Engineer: A tyrosine lies among arginines and lysines at this site on the target, a bacterial DUF2493 domain-containing protein.

The target sequence: MKVAVVGSRGLKVNIGAYLPDKTTKIITGGAKGIDTLAERYAKENGIPVCILKPEYRLLGAAAPLVRNEQIVDKADMVVAIWDGVSRGTRHAIAHAEKTNKPVKVYVVKP

The starting minibinder, 72 residues long: SLEEEAQEYAENLEELFEDGDLEGARRHFEMLERRYLRLIREARSPEERMEYLRIYRMLKSIYMTEALEAMQ

The two are predicted to dock like this:
Amino acid sequence: MKVAVVGSRGLKVNIGAYLPDKTTKIITGGAKGIDTLAERYAKENGIPVCILKPEYRLLGAAAPLVRNEQIVDKADMVVAIWDGVSRGTRHAIAHAEKTNKPVKVYVVKP
Amino acid sequence: SLEEEAQEYAENLEELFEDGDLEGARRHFEMLERRYLRLIREARSPEERMEYLRIYRMLKSIYMTEALEAMQ
């Protein structure tokens, strides 16, 4: 199962606690915070990781939001680890819901 | 590389706005503006000048869009 891991920049968690056992690939955005922790977890556990970075040159200010939509679209489900306020994670959650992508949202205080 | 630096600068601006640090974002953009205007002035070819100009316009567009959105 391909799992998108998105989350807020200011959080530090044990990524393994949030992932389904059947995770075969992790998809994330390469941002600081949850994205970086997910990338590190994948590498330490021999899980393939796909990192999609914003294409600012092509998309300008829209690049982070479009990148988040692409992450969601590539996955079989989404795990969002969210501080309750960050705009990028909110957008990814909303997109998953709009497109009927399975999403698990974990609200975590920094 | 030039593209990698531009990517990092864009990410830093977005981070400052996400954190609500509008004064920090303004100061960072002013530093970036000064840097790229110098690079454009000192460019060694028209091709190099156009690439610096494209990056500057991209960073300015990001800053102006986020700054306007923060006023809402």

Analyst: Every structure and outcome here comes from computation, not from measurement. The binder's first and third helices face that tyrosine, the target's Tyr56.

Engineer: Is the variant with glutamate 69 to glutamine a stronger binder than the start?

Analyst: No, it is predicted to be equivalent. This third-helix residue gives up its salt bridge to the target's Arg87, suggesting that pairing is dispensable. The start remains the current lead.

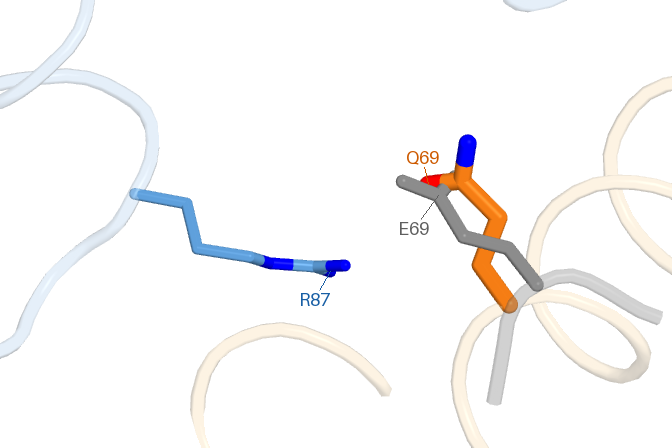
Glutamate 69 to glutamine, with the old side chain gray, the new one orange and the target's Arg87 blue. These views use one predicted model apiece and draw its polar contacts as dashes; only those that persist from model to model count as bonds in the text.

Engineer: What does glutamate 15 to arginine do to binding?

Analyst: It impairs predicted binding. From the first helix, glutamate lies against the target's Arg9 and forms a salt bridge with Lys32. The variant cannot be placed reliably, but repulsion between positive charges is a plausible cause.

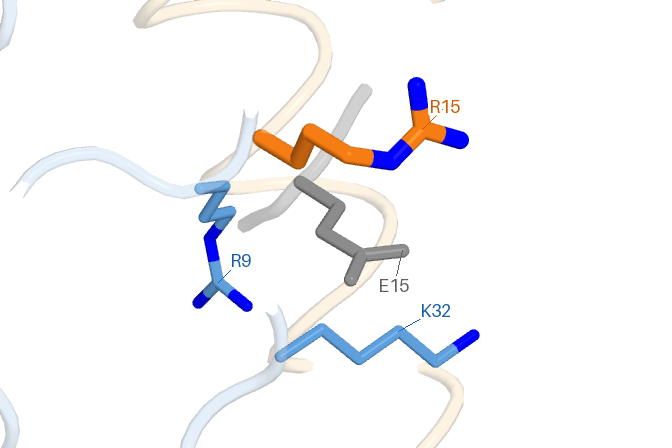
Glutamate 15 to arginine, with the target's Arg9 and Lys32.

Engineer: Does glutamate 14 to lysine leave binding better or worse?

Analyst: Worse, by prediction. This first-helix glutamate rests on the target's Tyr56 and Pro64. Where lysine would sit is uncertain, though its charge probably suits this basic site poorly.

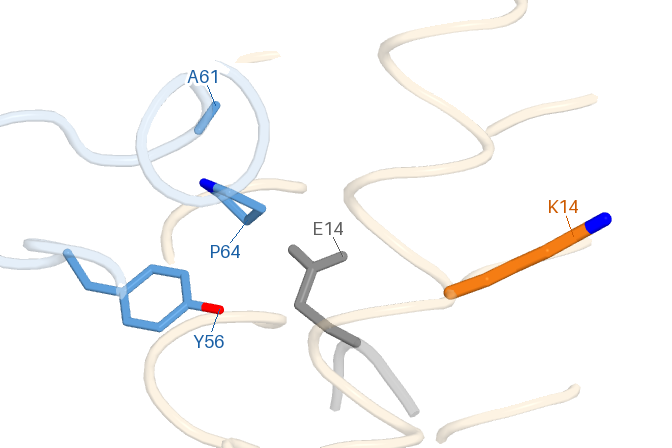
Glutamate 14 to lysine, with the target's Tyr56, Ala61 and Pro64.

Engineer: How does alanine 10 to valine affect recognition of the target?

Analyst: Predicted recognition suffers. Alanine, on the first helix, sits against the target's Tyr56. The variant has no dependable placement, but branched valine may need more room than there is.

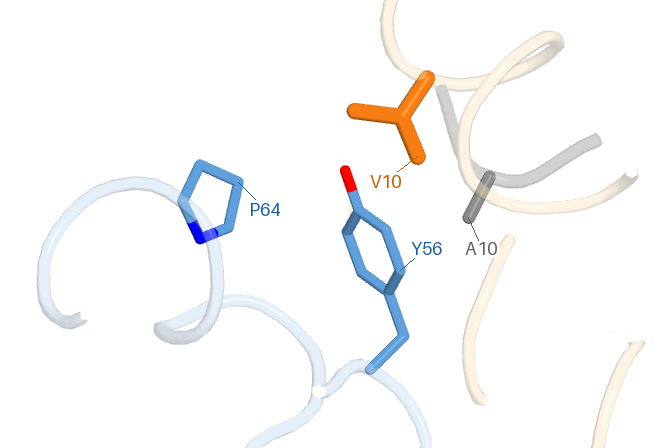
Alanine 10 to valine, with the target's Tyr56 and Pro64.

Engineer: Does arginine 54 to aspartate make a stronger binder?

Analyst: Yes, it is predicted to be stronger, and becomes the current lead. The third-helix arginine holds a positive charge near the target's Arg57. Aspartate hardly reaches that residue, so relief of repulsion is the likely benefit. The binder's Asp19 also gains a salt bridge to the target's Arg9.

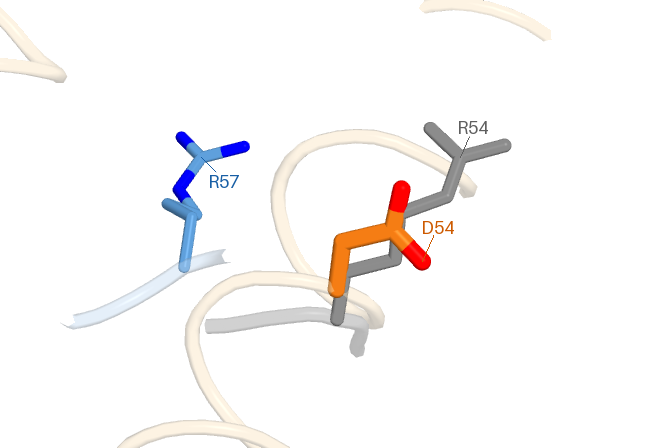
Arginine 54 to aspartate, with the target's Arg57.

Engineer: Explain what methionine 58 to serine does.

Analyst: It greatly impairs predicted binding. Methionine extends from the third helix across the target's Tyr56 and Arg57. The variant's arrangement is unresolved, but short, polar serine presumably cannot replace that packing.

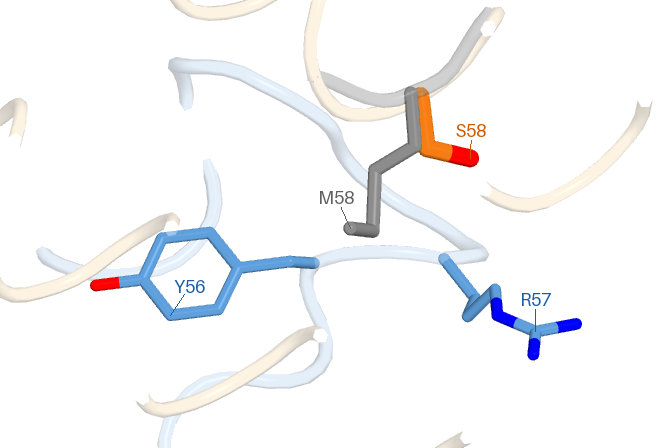
Methionine 58 to serine, laid onto the earlier design's pose, with the target's Tyr56 and Arg57.

Engineer: Is binding better or worse with isoleucine 62 to arginine?

Analyst: Far worse, as modelled. This third-helix isoleucine nestles against the target's Tyr56 and Gly60. No trustworthy arrangement emerges for arginine, whose long, charged side chain probably disrupts a close hydrophobic fit.

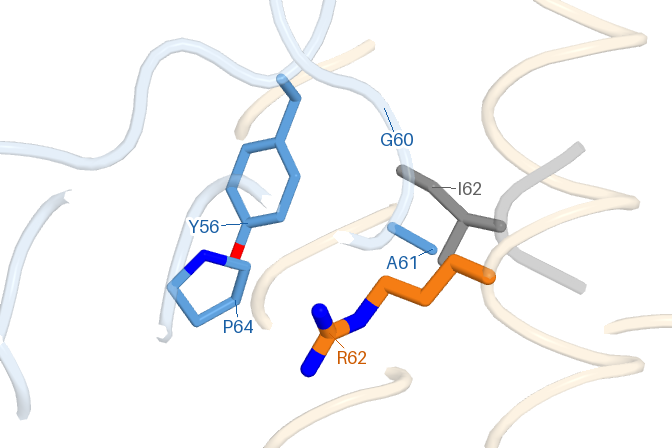
Isoleucine 62 to arginine, with the target's Tyr56, Gly60, Ala61 and Pro64.

Engineer: What happens to recognition with glutamine 7 to tryptophan?

Analyst: It looks essentially the same in the prediction, so glutamine stays. This first-helix position trades a hydrogen bond to the target's Pro54 backbone for packing against Lys53 and Pro54, while still touching Tyr56. The changes may cancel.

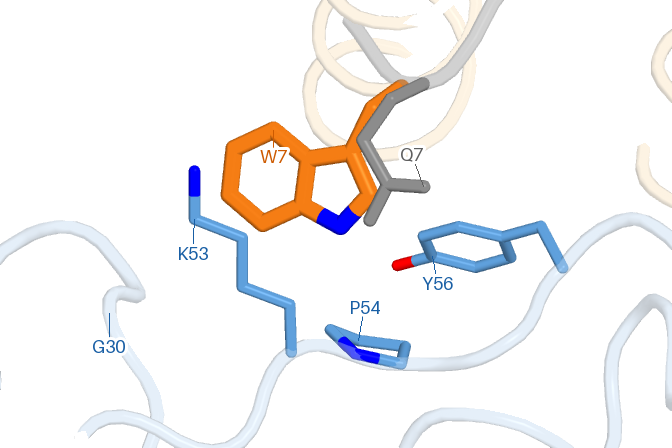
Glutamine 7 to tryptophan, with the target's Lys53, Pro54 and Tyr56.

Engineer: Does glutamate 11 to phenylalanine bind more strongly than the current lead?

Analyst: No, it is predicted to be far weaker. Glutamate, on the first helix, leans on the target's Tyr56. The ring's position is uncertain, but it may be too bulky or too nonpolar here.

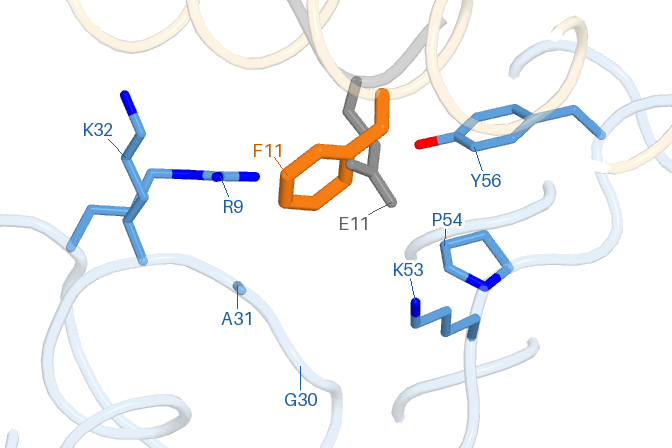
Glutamate 11 to phenylalanine, with target residues including Lys32 and Tyr56.

Engineer: What does glutamate 18 to methionine do?

Analyst: It impairs computed binding. This first-helix residue exchanges a salt bridge with the target's Arg9 for packing against Arg87, and the binder's Asp19 loses its own bridge. Neutral packing seems a poor substitute for paired charges.

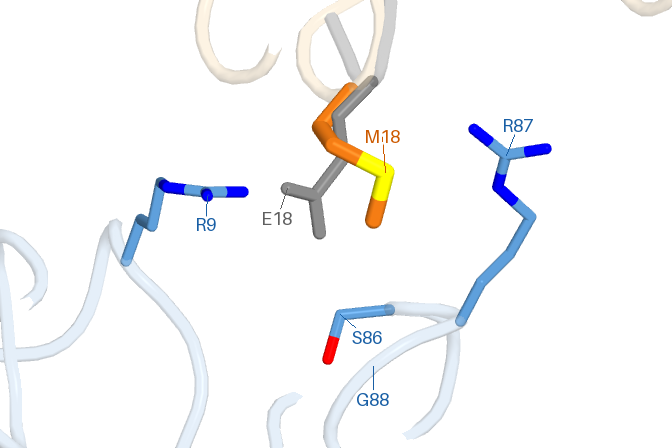
Glutamate 18 to methionine, with target residues including Arg9 and Arg87.

Engineer: Tell me whether glutamate 69 to aspartate is better or worse.

Analyst: Neither; predicted binding is about equal, and glutamate stays. In the current lead it only grazes the target's Arg87, and aspartate makes no lasting contact, so there is apparently little to lose.

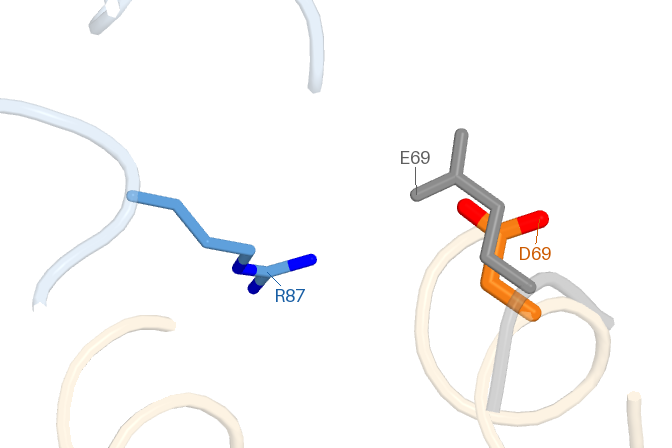
Glutamate 69 to aspartate, with the target's Arg87.

Engineer: How does recognition respond to glutamate 15 to glutamine?

Analyst: It is predicted to suffer. Glutamine touches and hydrogen-bonds to the target's Arg9, but the salt bridge to Lys32 goes, as does the bridge from the binder's Asp19. Alongside the arginine trial, this suggests the negative charge itself matters.

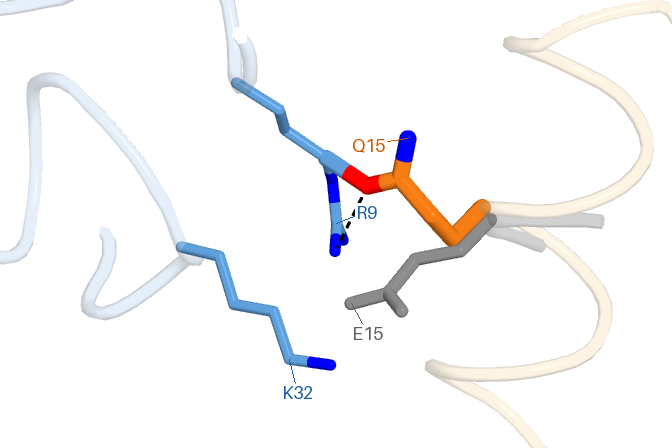
Glutamate 15 to glutamine, with the target's Arg9 and Lys32.

Engineer: Is the variant with glutamate 11 to tyrosine stronger?

Analyst: No, weaker in the prediction. The side chain leaves the target's Tyr56 to lie against Lys32 and hydrogen-bond to its backbone. Those contacts apparently do not make up for losing the acid beside Tyr56.

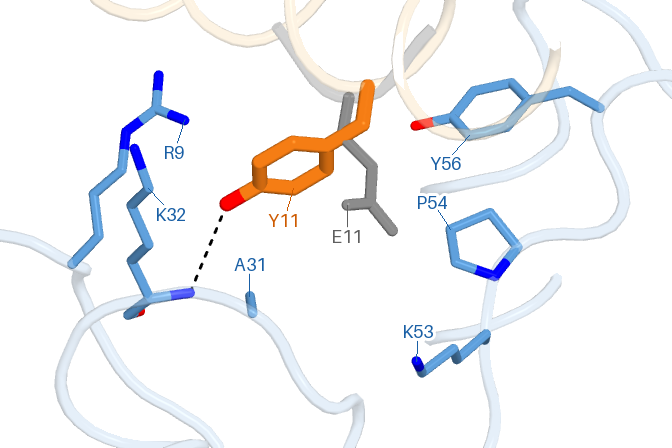
Glutamate 11 to tyrosine, with target residues including Lys32 and Tyr56.

Engineer: Explain the effect of alanine 10 to tyrosine.

Analyst: It impairs modelled binding. Contact with the target's Tyr56 persists, but the binder's Ile62 leaves the target's Gly60, while the binder's Glu3 meets the target's Arg57. As with valine, extra bulk may disturb the fit.

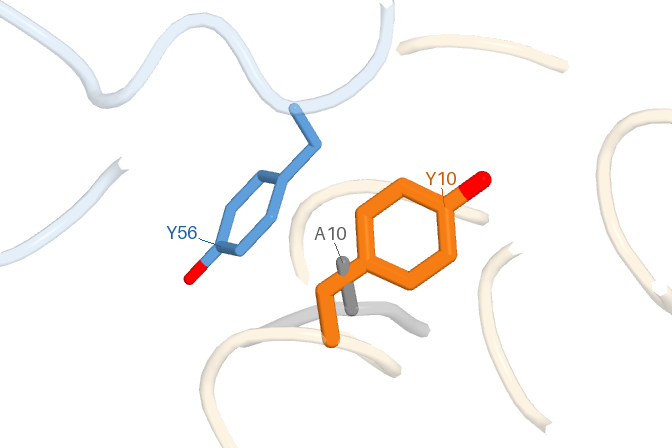
Alanine 10 to tyrosine, with the target's Tyr56.

Engineer: Does glutamate 11 to aspartate leave binding better or worse?

Analyst: Better, by prediction, and the edit joins the current lead. Aspartate stays against the target's Tyr56 and adds a hydrogen bond to it, perhaps because the shorter chain positions its carboxylate well. The binder's Glu66 also gains contact with the target's Ala61.

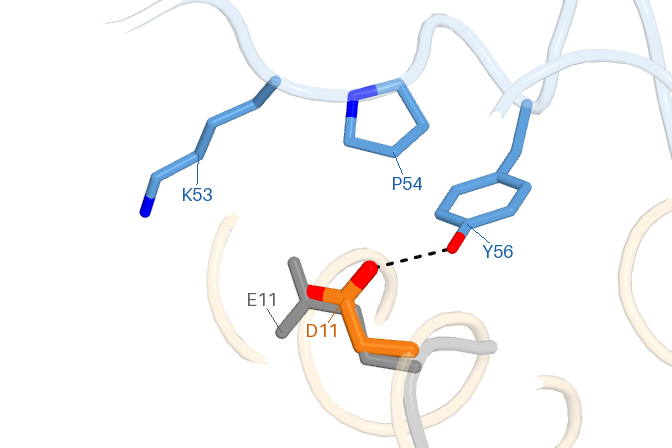
Glutamate 11 to aspartate, with the target's Lys53, Pro54 and Tyr56.

Engineer: How does glutamate 66 to tryptophan affect recognition?

Analyst: Predicted recognition improves, and this edit is kept too. Where the third-helix glutamate touches only the target's Ala61, tryptophan spans Tyr56, Ala61 and Pro64 and hydrogen-bonds to the Ala61 backbone. Its broad ring probably suits this largely nonpolar patch. The binder's Glu14 also shifts from the target's Tyr56 to Arg9, and the binder's Glu18 from the target's Arg9 to Arg87.

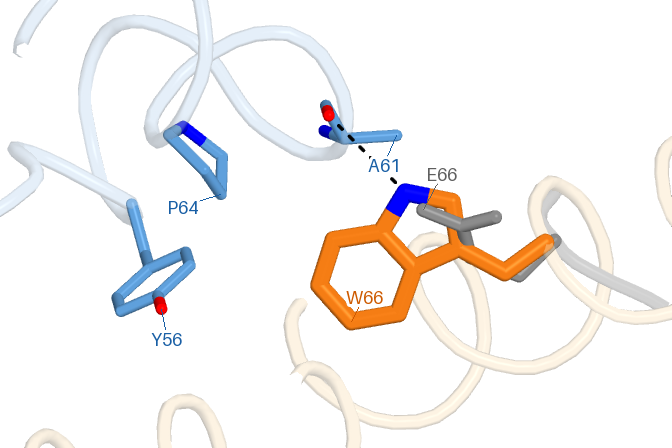
Glutamate 66 to tryptophan, with the target's Tyr56, Ala61 and Pro64.

Engineer: Does isoleucine 55 to tyrosine give a stronger binder?

Analyst: No, an equivalent one as computed, so isoleucine stays. From the third helix it just brushes the target's Arg57, which tyrosine rests against and hydrogen-bonds to. The binder's Glu3 loses a salt bridge to that arginine, possibly offsetting the gain.

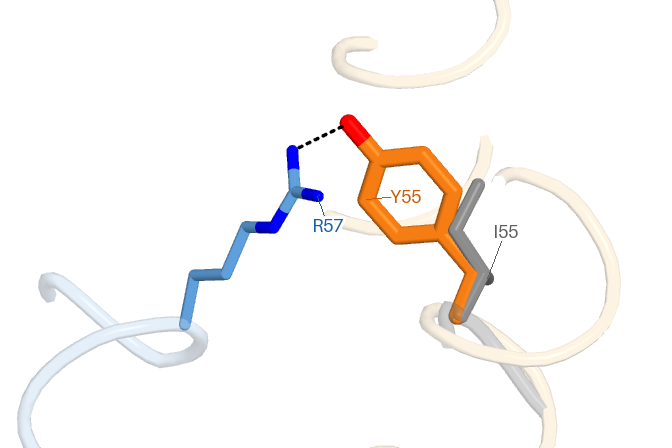
Isoleucine 55 to tyrosine, with the target's Arg57.

Engineer: What does glutamate 18 to asparagine do to binding?

Analyst: It is expected to impair it. Glutamate now lies against the target's Ser86 and Arg87, with a salt bridge and a backbone hydrogen bond to the latter. Asparagine scarcely meets Arg9 or Arg87, probably lacking both reach and charge.

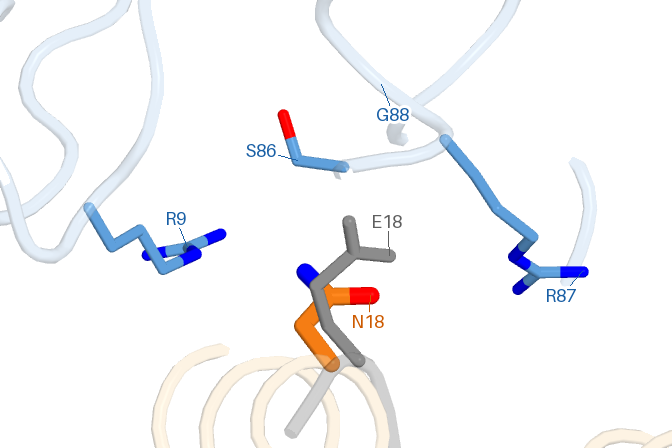
Glutamate 18 to asparagine, with the target's Arg9, Ser86, Arg87 and Gly88.

Engineer: Is aspartate 11 to leucine better or worse than the current lead?

Analyst: Far worse in predicted binding. Leucine cannot hydrogen-bond to the target's Tyr56 and hardly contacts it. The binder's Trp66 also loses that tyrosine, although the binder's Glu14 gains a hydrogen bond to it. Leucine resembles aspartate in shape, so the acidic group seems important.

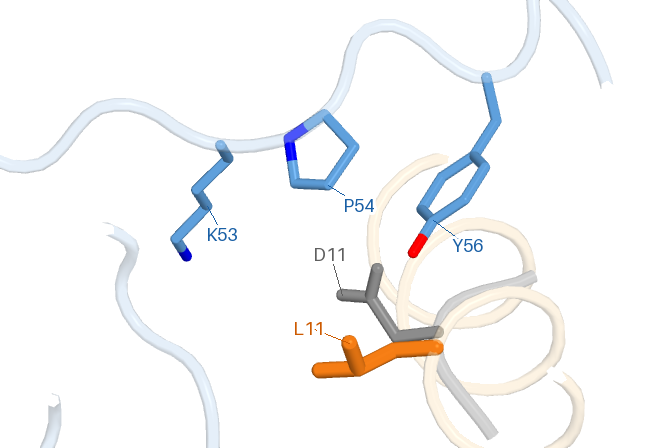
Aspartate 11 to leucine, with the target's Lys53, Pro54 and Tyr56.

Engineer: Which design ranks best overall?

Analyst: The one combining arginine 54 to aspartate, glutamate 11 to aspartate and glutamate 66 to tryptophan. It ranks far above the start, and its interface is predicted with confidence.

Its sequence: SLEEEAQEYADNLEELFEDGDLEGARRHFEMLERRYLRLIREARSPEERMEYLDIYRMLKSIYMTWALEAMQ

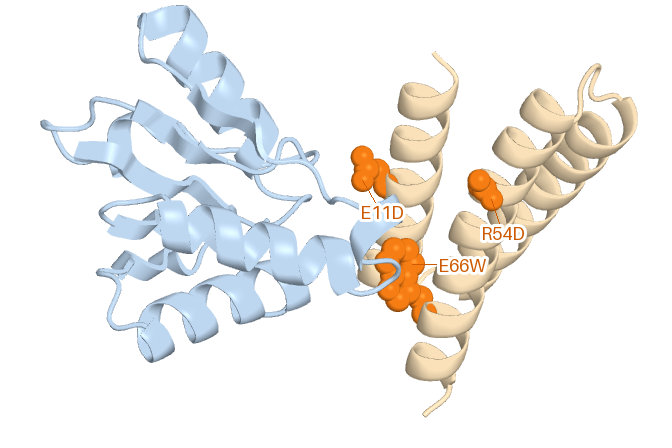
The final complex, with the target pale blue, the binder pale orange and side chains that differ from the start as orange spheres.

Engineer: What does this target want from a binder?

Analyst: The predictions favor a close fit around the target's Tyr56. On the binder, that means a small alanine at 10, a short, hydrogen-bonding aspartate at 11, hydrophobic methionine and isoleucine at 58 and 62, and a broad tryptophan at 66.

Around that core, they favor glutamates at binder positions 14, 15 and 18, facing the target's Arg9, Lys32 and Arg87. Binder positions 7, 55 and 69 tolerate the edits tried, and added contacts at 7 and 55 bring no evident benefit.

They disfavor positive charge at binder positions 14, 15, 54 and 62, neutral replacements at 15 and 18, extra bulk at 10, aromatic or hydrophobic side chains at 11, and a small polar residue at 58.